Student: The target is an aspartate/homoserine dehydrogenase NAD-binding domain-containing protein from Thioalkalivibrio: MAIQIAIVGLGRVGGRFLELLLDSDTPGMEISAVSEQGDTDGRKLAQARGIPVESVEEILARGDQVDVVYDLTGQAEVRQRLREGMQRGGNCHTVVAPEVMAHLTWSLLTHEAPPDVHANMGY

The starting nanobody is: QVQLQESGGGLVQAGGSLRLSCAASGSISDFVFTGWYRQAPGKQRELLASISINGNKYYADSVKDRFTISRDNAKNTVYLQINSLKPEDTAVYYCNSYQSAGPTEYDDYWGQGTQVTVSS

Folding the sequences together gives this model.
Amino acid sequence: MAIQIAIVGLGRVGGRFLELLLDSDTPGMEISAVSEQGDTDGRKLAQARGIPVESVEEILARGDQVDVVYDLTGQAEVRQRLREGMQRGGNCHTVVAPEVMAHLTWSLLTHEAPPDVHANMGY
Amino acid sequence: QVQLQESGGGLVQAGGSLRLSCAASGSISDFVFTGWYRQAPGKQRELLASISINGNKYYADSVKDRFTISRDNAKNTVYLQINSLKPEDTAVYYCNSYQSAGPTEYDDYWGQGTQVTVSS
Repeated sequence: MAIQIAIVGLGRVGGRFLELLLDSDTPGMEISAVSEQGDTDGRKLAQARGIPVESVEEILARGDQVDVVYDLTGQAEVRQRLREGMQRGGNCHTVVAPEVMAHLTWSLLTHEAPPDVHANMGY
Repeated sequence: QVQLQESGGGLVQAGGSLRLSCAASGSISDFVFTGWYRQAPGKQRELLASISINGNKYYADSVKDRFTISRDNAKNTVYLQINSLKPEDTAVYYCNSYQSAGPTEYDDYWGQGTQVTVSS
């Protein structure tokens, strides 16, 4: 059974992360849906690969069918929408992964040092 | 602006049943989640059941064998069937809808509540 992943935010970072995951061709994971409001390269890539482009709320409505949501928006209001929506749906399963987890995933897949995670952790 | 109206509460003996209704002024097919909550005096409001825009249902462990959530999109109404009632189910029952209001705002609407009282 594949790990179901959603990605919220397909700007420069999120688009590159999507590309990385698709190029990895790793069995055992699938991208269920992505969310991006703008006409970014990442959104176009998702559409070209037949990945559903959904709102944050549509992703939330999938419930525990999504294992991990990468929040790559850097926006506090998106983080709050994810938290509140999971509470309203009673979702105790889905993990919200912040940008630092995407950087860790990136490093594991590419064997490159992670980007500057200290800028995102407020040190 | 969505308005929610609960009905169907009342006094019932232990072991009895009620069907609560939540009528919405707008289309419930657009709500990401519609949920039933309850709050007993001195306690926190707790989520009992939720139904998503996709029809997925959630039940709290304390009620999942006794409560059933459903919706009727044609009537813009969400129901909660509450069976095998116990005195500890005595509370005010609230309906809630959750949906995105836009880029920076939430839509989190609550009804006024309906009282359920279960006598032993």

Tutor: All structures and binding effects here are computed rather than measured, and may be mistaken.

Student: Numbering each chain sequentially, the binder's Asn56 in CDR2 hydrogen-bonds to the backbone of target Ala61. True or false: N56R changes predicted binding very little.

Tutor: True, so the baseline stays. Arg56 bonds to the target's Arg62 backbone, forms a salt bridge with Asp64 and touches Gln65. These gains may only offset the lost Ala61 bond.

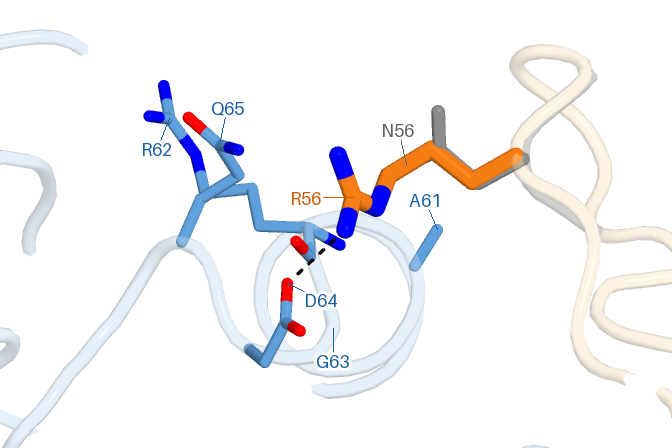
N56R near target Ala61 to Gln65, with the old side chain gray, the new one orange and target residues blue. Only one of the repeated predictions is pictured each time, with dashes for its possible hydrogen bonds; only those that persist from model to model count as bonds in the text.

Student: The binder's Asn54 also bonds to the target's Ala61 backbone. Is N54R predicted to bind tighter or looser?

Tutor: Much looser, with no reliable placement on the target. A short amide probably fits this close approach where a long, charged arginine cannot.

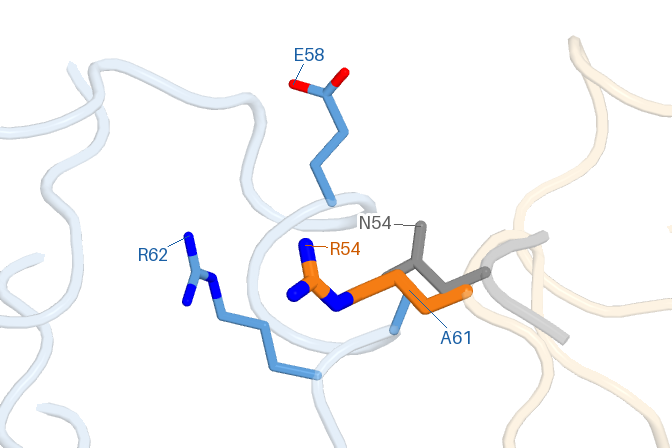
N54R near target Glu58, Ala61 and Arg62.

Student: In CDR3, Tyr98 bonds to the target's Arg81 backbone and lies against Glu84, Gly85 and Arg88. Does Y98E help or harm predicted binding?

Tutor: It harms it greatly, leaving the complex uncertain. Despite the nearby arginines, glutamate presumably cannot replace a broad ring lying along a helix.

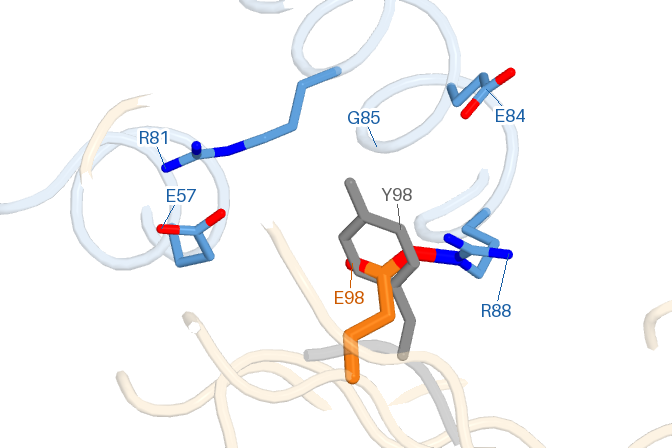
Y98E near target Arg81, Glu84, Gly85 and Arg88.

Student: Phe33 in CDR1 rests on target Leu60, Gly85, Arg88 and Gly89. True or false: F33I hardly alters predicted binding.

Tutor: False; it deteriorates sharply, and no convincing fit emerges. The glycines leave a shallow surface that a flat ring likely covers better than branched isoleucine.

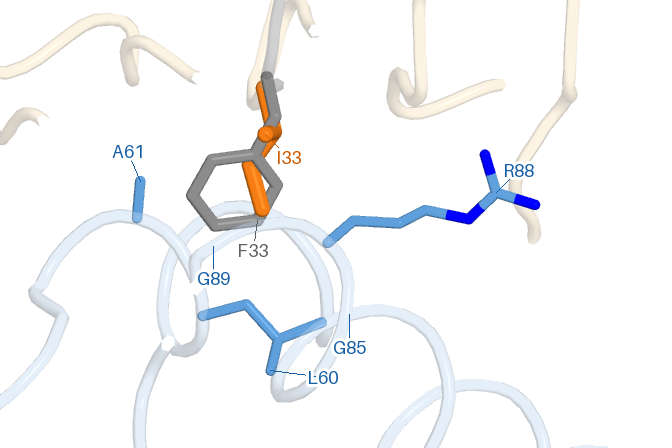
F33I near target Leu60, Gly85, Arg88 and Gly89.

Student: The binder's Thr34 makes no consistent target contact. Is T34N tighter or looser in the model?

Tutor: Tighter, and it becomes the baseline. Asn34 makes no consistent contact either. However, binder Ser50 now meets target Gly89, the Pro103 backbone bonds to Arg81, and Tyr106 bonds to Glu84. Binder Tyr58 loses Gly89, and Asn96 loses its bond to Arg88. The benefit seems indirect, perhaps through loop positioning.

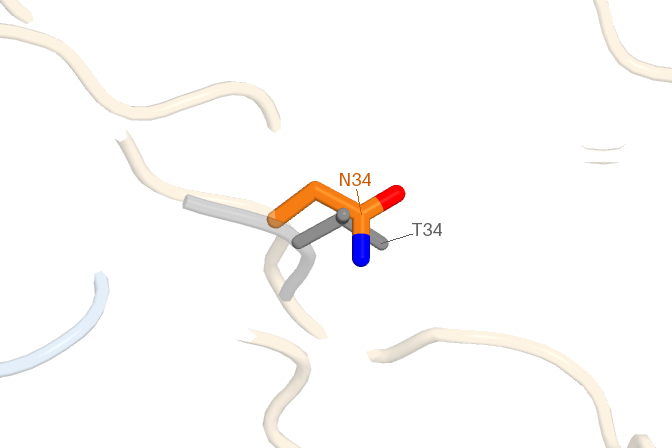
T34N, with no target residue close enough to draw.

Student: Asn56 now bonds to the backbones of target Ala61 and Arg62. Does N56R help or harm here?

Tutor: Neither, really, by prediction, so it is set aside. Arginine keeps the Arg62 bond and reaches the target's Asp64 and Gln65, while binder Asn54 settles against Ala61. Again, it looks like an even trade.

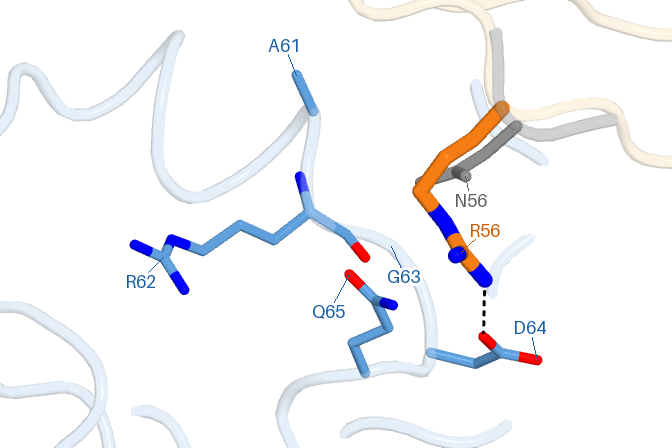
N56R near target Ala61, Arg62, Asp64 and Gln65.

Student: The binder's Ser50 bonds to the target's Arg88 backbone and touches Gly89, while Ser52 touches Ala61. True or false: S50W with S52I leaves predicted binding much the same.

Tutor: False; it falls steeply, with no dependable arrangement. Bulk probably crowds this close interface, though either mutation could be responsible.

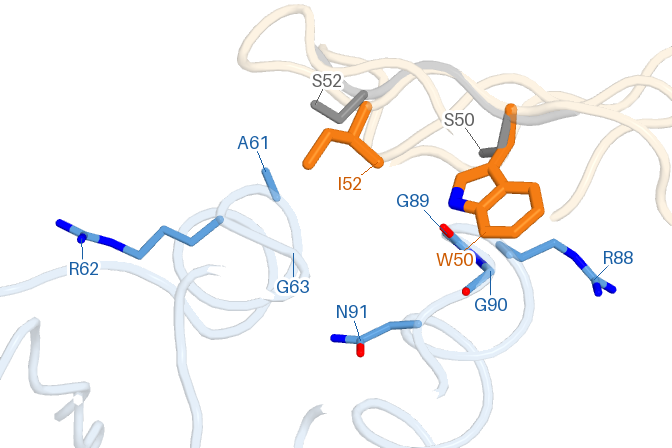
S50W and S52I overlaid on the baseline pose, near target Ala61, Arg88 and Gly89.

Student: Back to Phe33, on target Leu60 and the Gly85 to Gly89 stretch. Is F33K predicted to be tighter or looser?

Tutor: Far looser, without a credible complex. Lysine brings positive charge near target Arg88 and, like isoleucine, lacks the ring this patch seems to need.

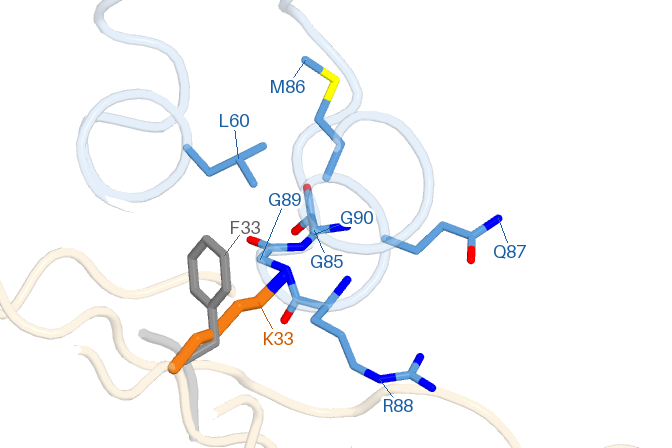
F33K overlaid on the baseline pose, near target Leu60, Gly85, Arg88 and Gly89.

Student: Tyr98 currently leans on target Gly85 and Arg88. Tell me plainly whether Y98T helps or harms.

Tutor: It does severe predicted harm, and the binder's position becomes unclear. Threonine keeps a hydroxyl but is probably too small to cover the helix.

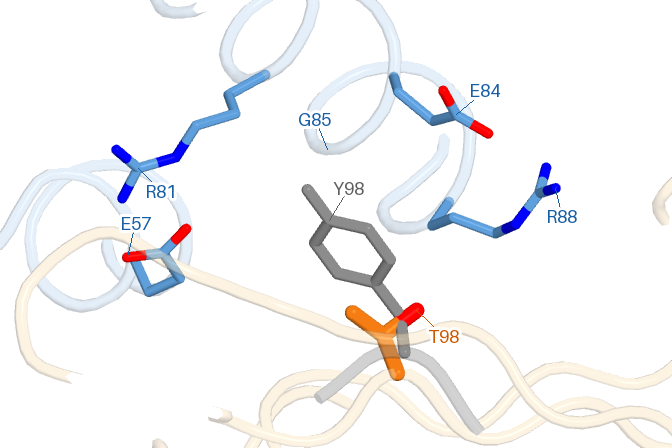
Y98T overlaid on the baseline pose, near target Gly85 and Arg88.

Student: Ser52 touches target Ala61, and the binder's Asp108 forms a salt bridge with target Arg88. True or false: S52M with D108G makes little predicted difference.

Tutor: False; binding deteriorates greatly, and no trustworthy fit remains. Methionine may crowd Ala61, and glycine cannot pair with Arg88, but their effects can't be separated.

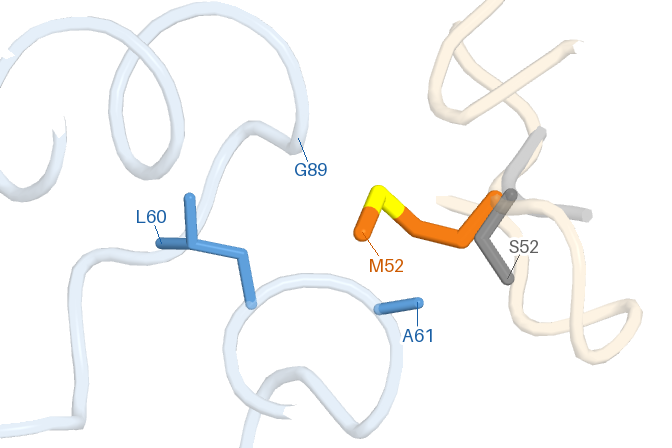
S52M overlaid on the baseline pose, near target Leu60, Ala61 and Gly89.

Student: Val32 in CDR1 sits against target Glu57. Is V32S tighter or looser in the model?

Tutor: Much looser, with the docking in doubt. Valine likely covers the nonpolar stem of that glutamate, which small, polar serine does poorly.

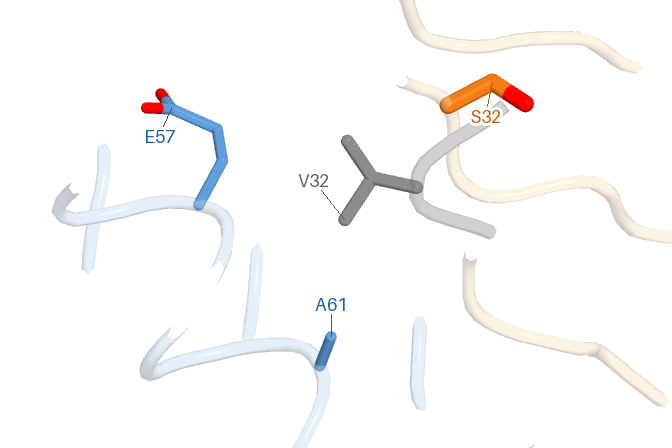
V32S near target Glu57 and Ala61.

Student: In CDR3, Asn96 only grazes target Arg88, and Gly102 grazes Arg81. Do N96Q and G102E together help or harm?

Tutor: They harm predicted binding. Gln96 still only grazes Arg88, and Glu102 finds no lasting partner. Binder Asn54, Tyr58 and Tyr106 gain contacts, but Phe33 loses target Gly85, and Ser50 loses Arg88 and Gly89. That suggests a disturbed central fit, from either mutation or both.

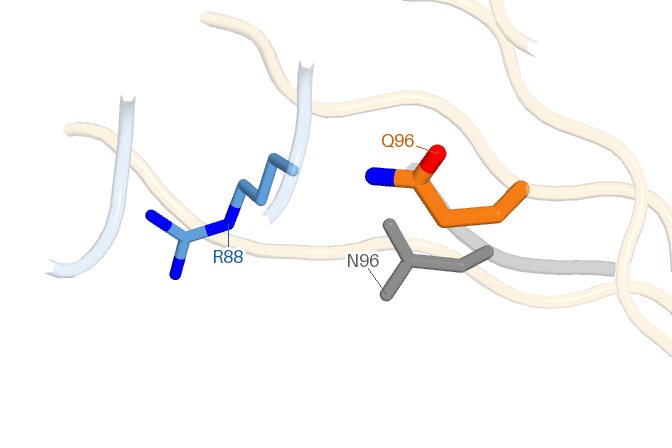
N96Q near target Arg88.

Student: The binder's Tyr106 touches target Arg81 and Glu84, hydrogen-bonding to the latter. True or false: Y106F changes predicted binding very little.

Tutor: True, and the baseline stands. Phe106 touches the target's Glu57 and Arg81 and gives up Glu84, so that hydrogen bond appears dispensable.

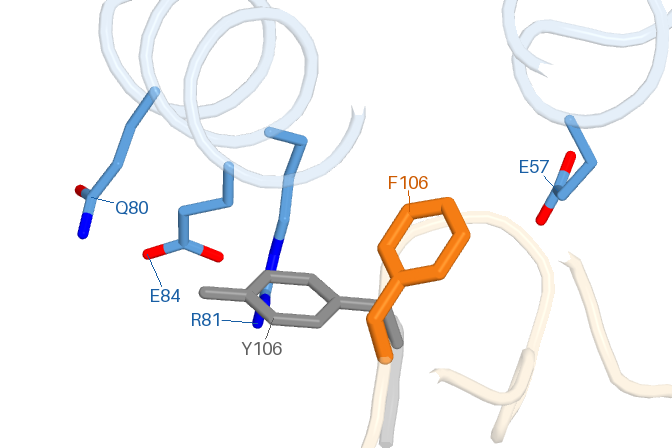
Y106F near target Glu57, Arg81 and Glu84.

Student: Ser50 meets the target's Arg88 backbone and Gly89, while binder Ile53 just brushes Ala61. Is S50E with I53M predicted tighter or looser?

Tutor: Far looser, with no settled placement. Glutamate may be too large and charged to sit against that backbone, although I53M could contribute.

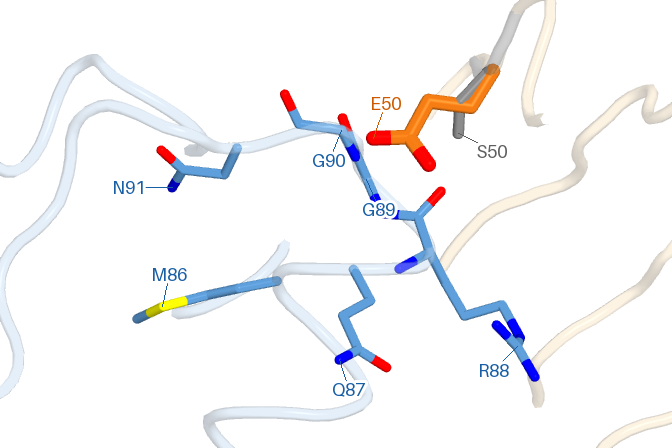
S50E overlaid on the baseline pose, near target Arg88, Gly89 and Gly90.

Student: Asn96 has only that faint contact with target Arg88. Does N96E alone help or harm?

Tutor: It harms predicted binding badly, leaving no reliable complex. So faint a contact doesn't explain that. The pair containing glutamine also lost ground, so a longer side chain may fit poorly here.

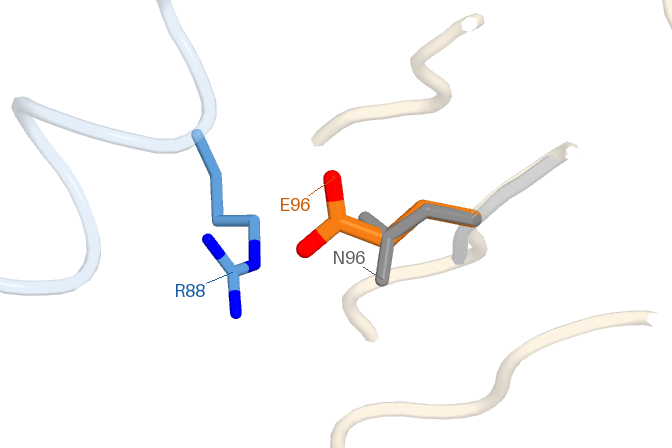
N96E overlaid on the baseline pose, near target Arg88.

Student: Return to Tyr106, against target Arg81 and bonded to Glu84. True or false: Y106N barely shifts predicted binding.

Tutor: False; it improves, and this design becomes the baseline. Asn106 has no persistent target contact, so contacts don't explain the gain. Since phenylalanine was neutral, shedding the ring may let CDR3 settle better.

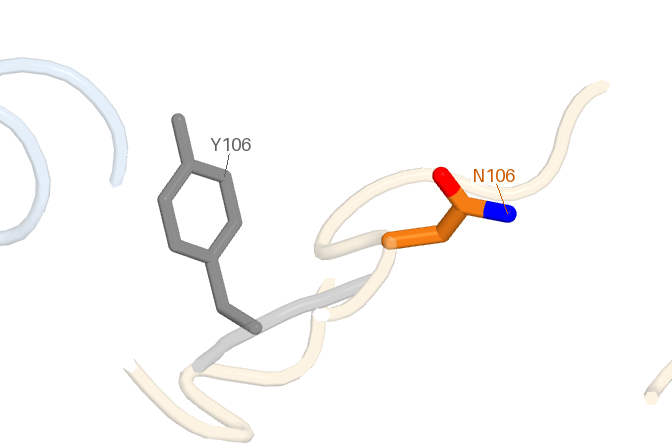
Y106N with the old binder overlaid on the new pose, and no target residue close enough to draw.

Student: Tyr98 now bonds to the backbones of target Arg81 and Gly85 and lies along Glu84, Gly85 and Arg88. Is Y98R predicted tighter or looser?

Tutor: Much looser, with no convincing fit. Target arginines may repel it, but acidic and neutral replacements also failed, pointing to the lost ring.

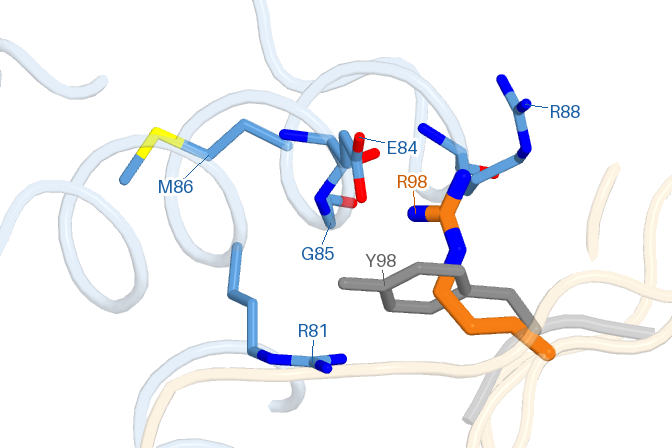
Y98R overlaid on the baseline pose, near target Arg81, Glu84, Gly85 and Arg88.

Student: Asn56 now only skims target Ala61, and binder Tyr58 touches Gly90. Does N56R with Y58L help or harm?

Tutor: It helps predicted binding, and both are kept. Arg56 pairs with target Asp64 and touches Gln65, while Leu58 lies against Asp64 and Asn91. Binder Ser50 switches its backbone bond from Arg88 to Gly89, and Ser52 gains one to Ala61. Tyr98 loses its Arg81 bond, and Ser100 loses Glu57. Leucine may complement arginine on this target loop, but it was never tried alone, and N56R was neutral on different baselines, so credit goes to the pair.

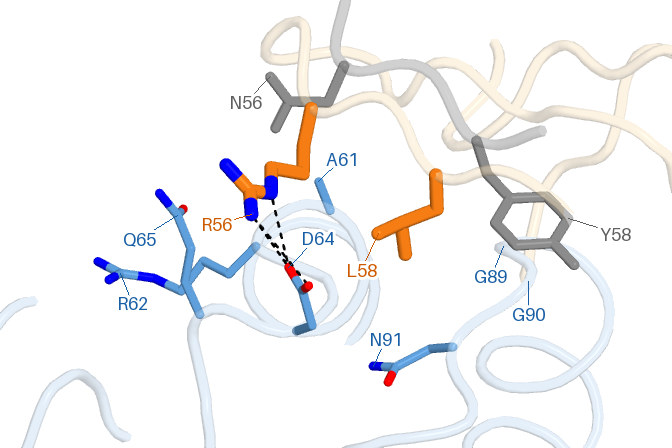
N56R and Y58L near target Asp64, Gln65, Gly90 and Asn91.

Student: Which design is best overall?

Tutor: That one, carrying T34N, N56R, Y58L and Y106N. It is predicted to bind far better than the start, with a confidently modelled interface: QVQLQESGGGLVQAGGSLRLSCAASGSISDFVFNGWYRQAPGKQRELLASISINGRKLYADSVKDRFTISRDNAKNTVYLQINSLKPEDTAVYYCNSYQSAGPTENDDYWGQGTQVTVSS

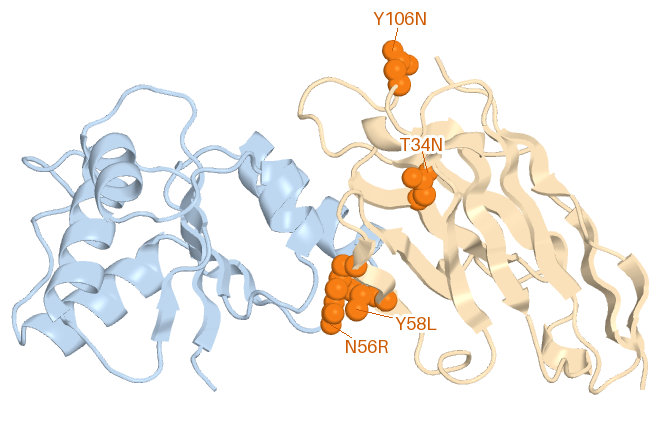
The final complex, with the target pale blue, the binder pale orange and the mutated side chains as orange spheres.

Student: What does this target want from a binder?

Tutor: The predictions favor an aromatic core: Phe33 over the target's Leu60, Gly85, Arg88 and Gly89, and Tyr98 along Glu84 and Arg88. They also favor nonpolar Val32 against target Glu57 and Ala61, and compact Asn54 bonding to the Ala61 backbone. Small, polar Ser50 and Ser52 suit the backbones of target Gly89 and Ala61, and acidic Asp108 suits Arg88, though these three were only changed in paired mutations.

At the edge, the predictions favor Arg56 with Leu58 around target Asp64, and asparagine at binder positions 34 and 106, neither in steady contact. They argue against removing either core ring, enlarging binder positions 50, 52, 54 or 96, or adding a charge merely because an opposite one lies nearby.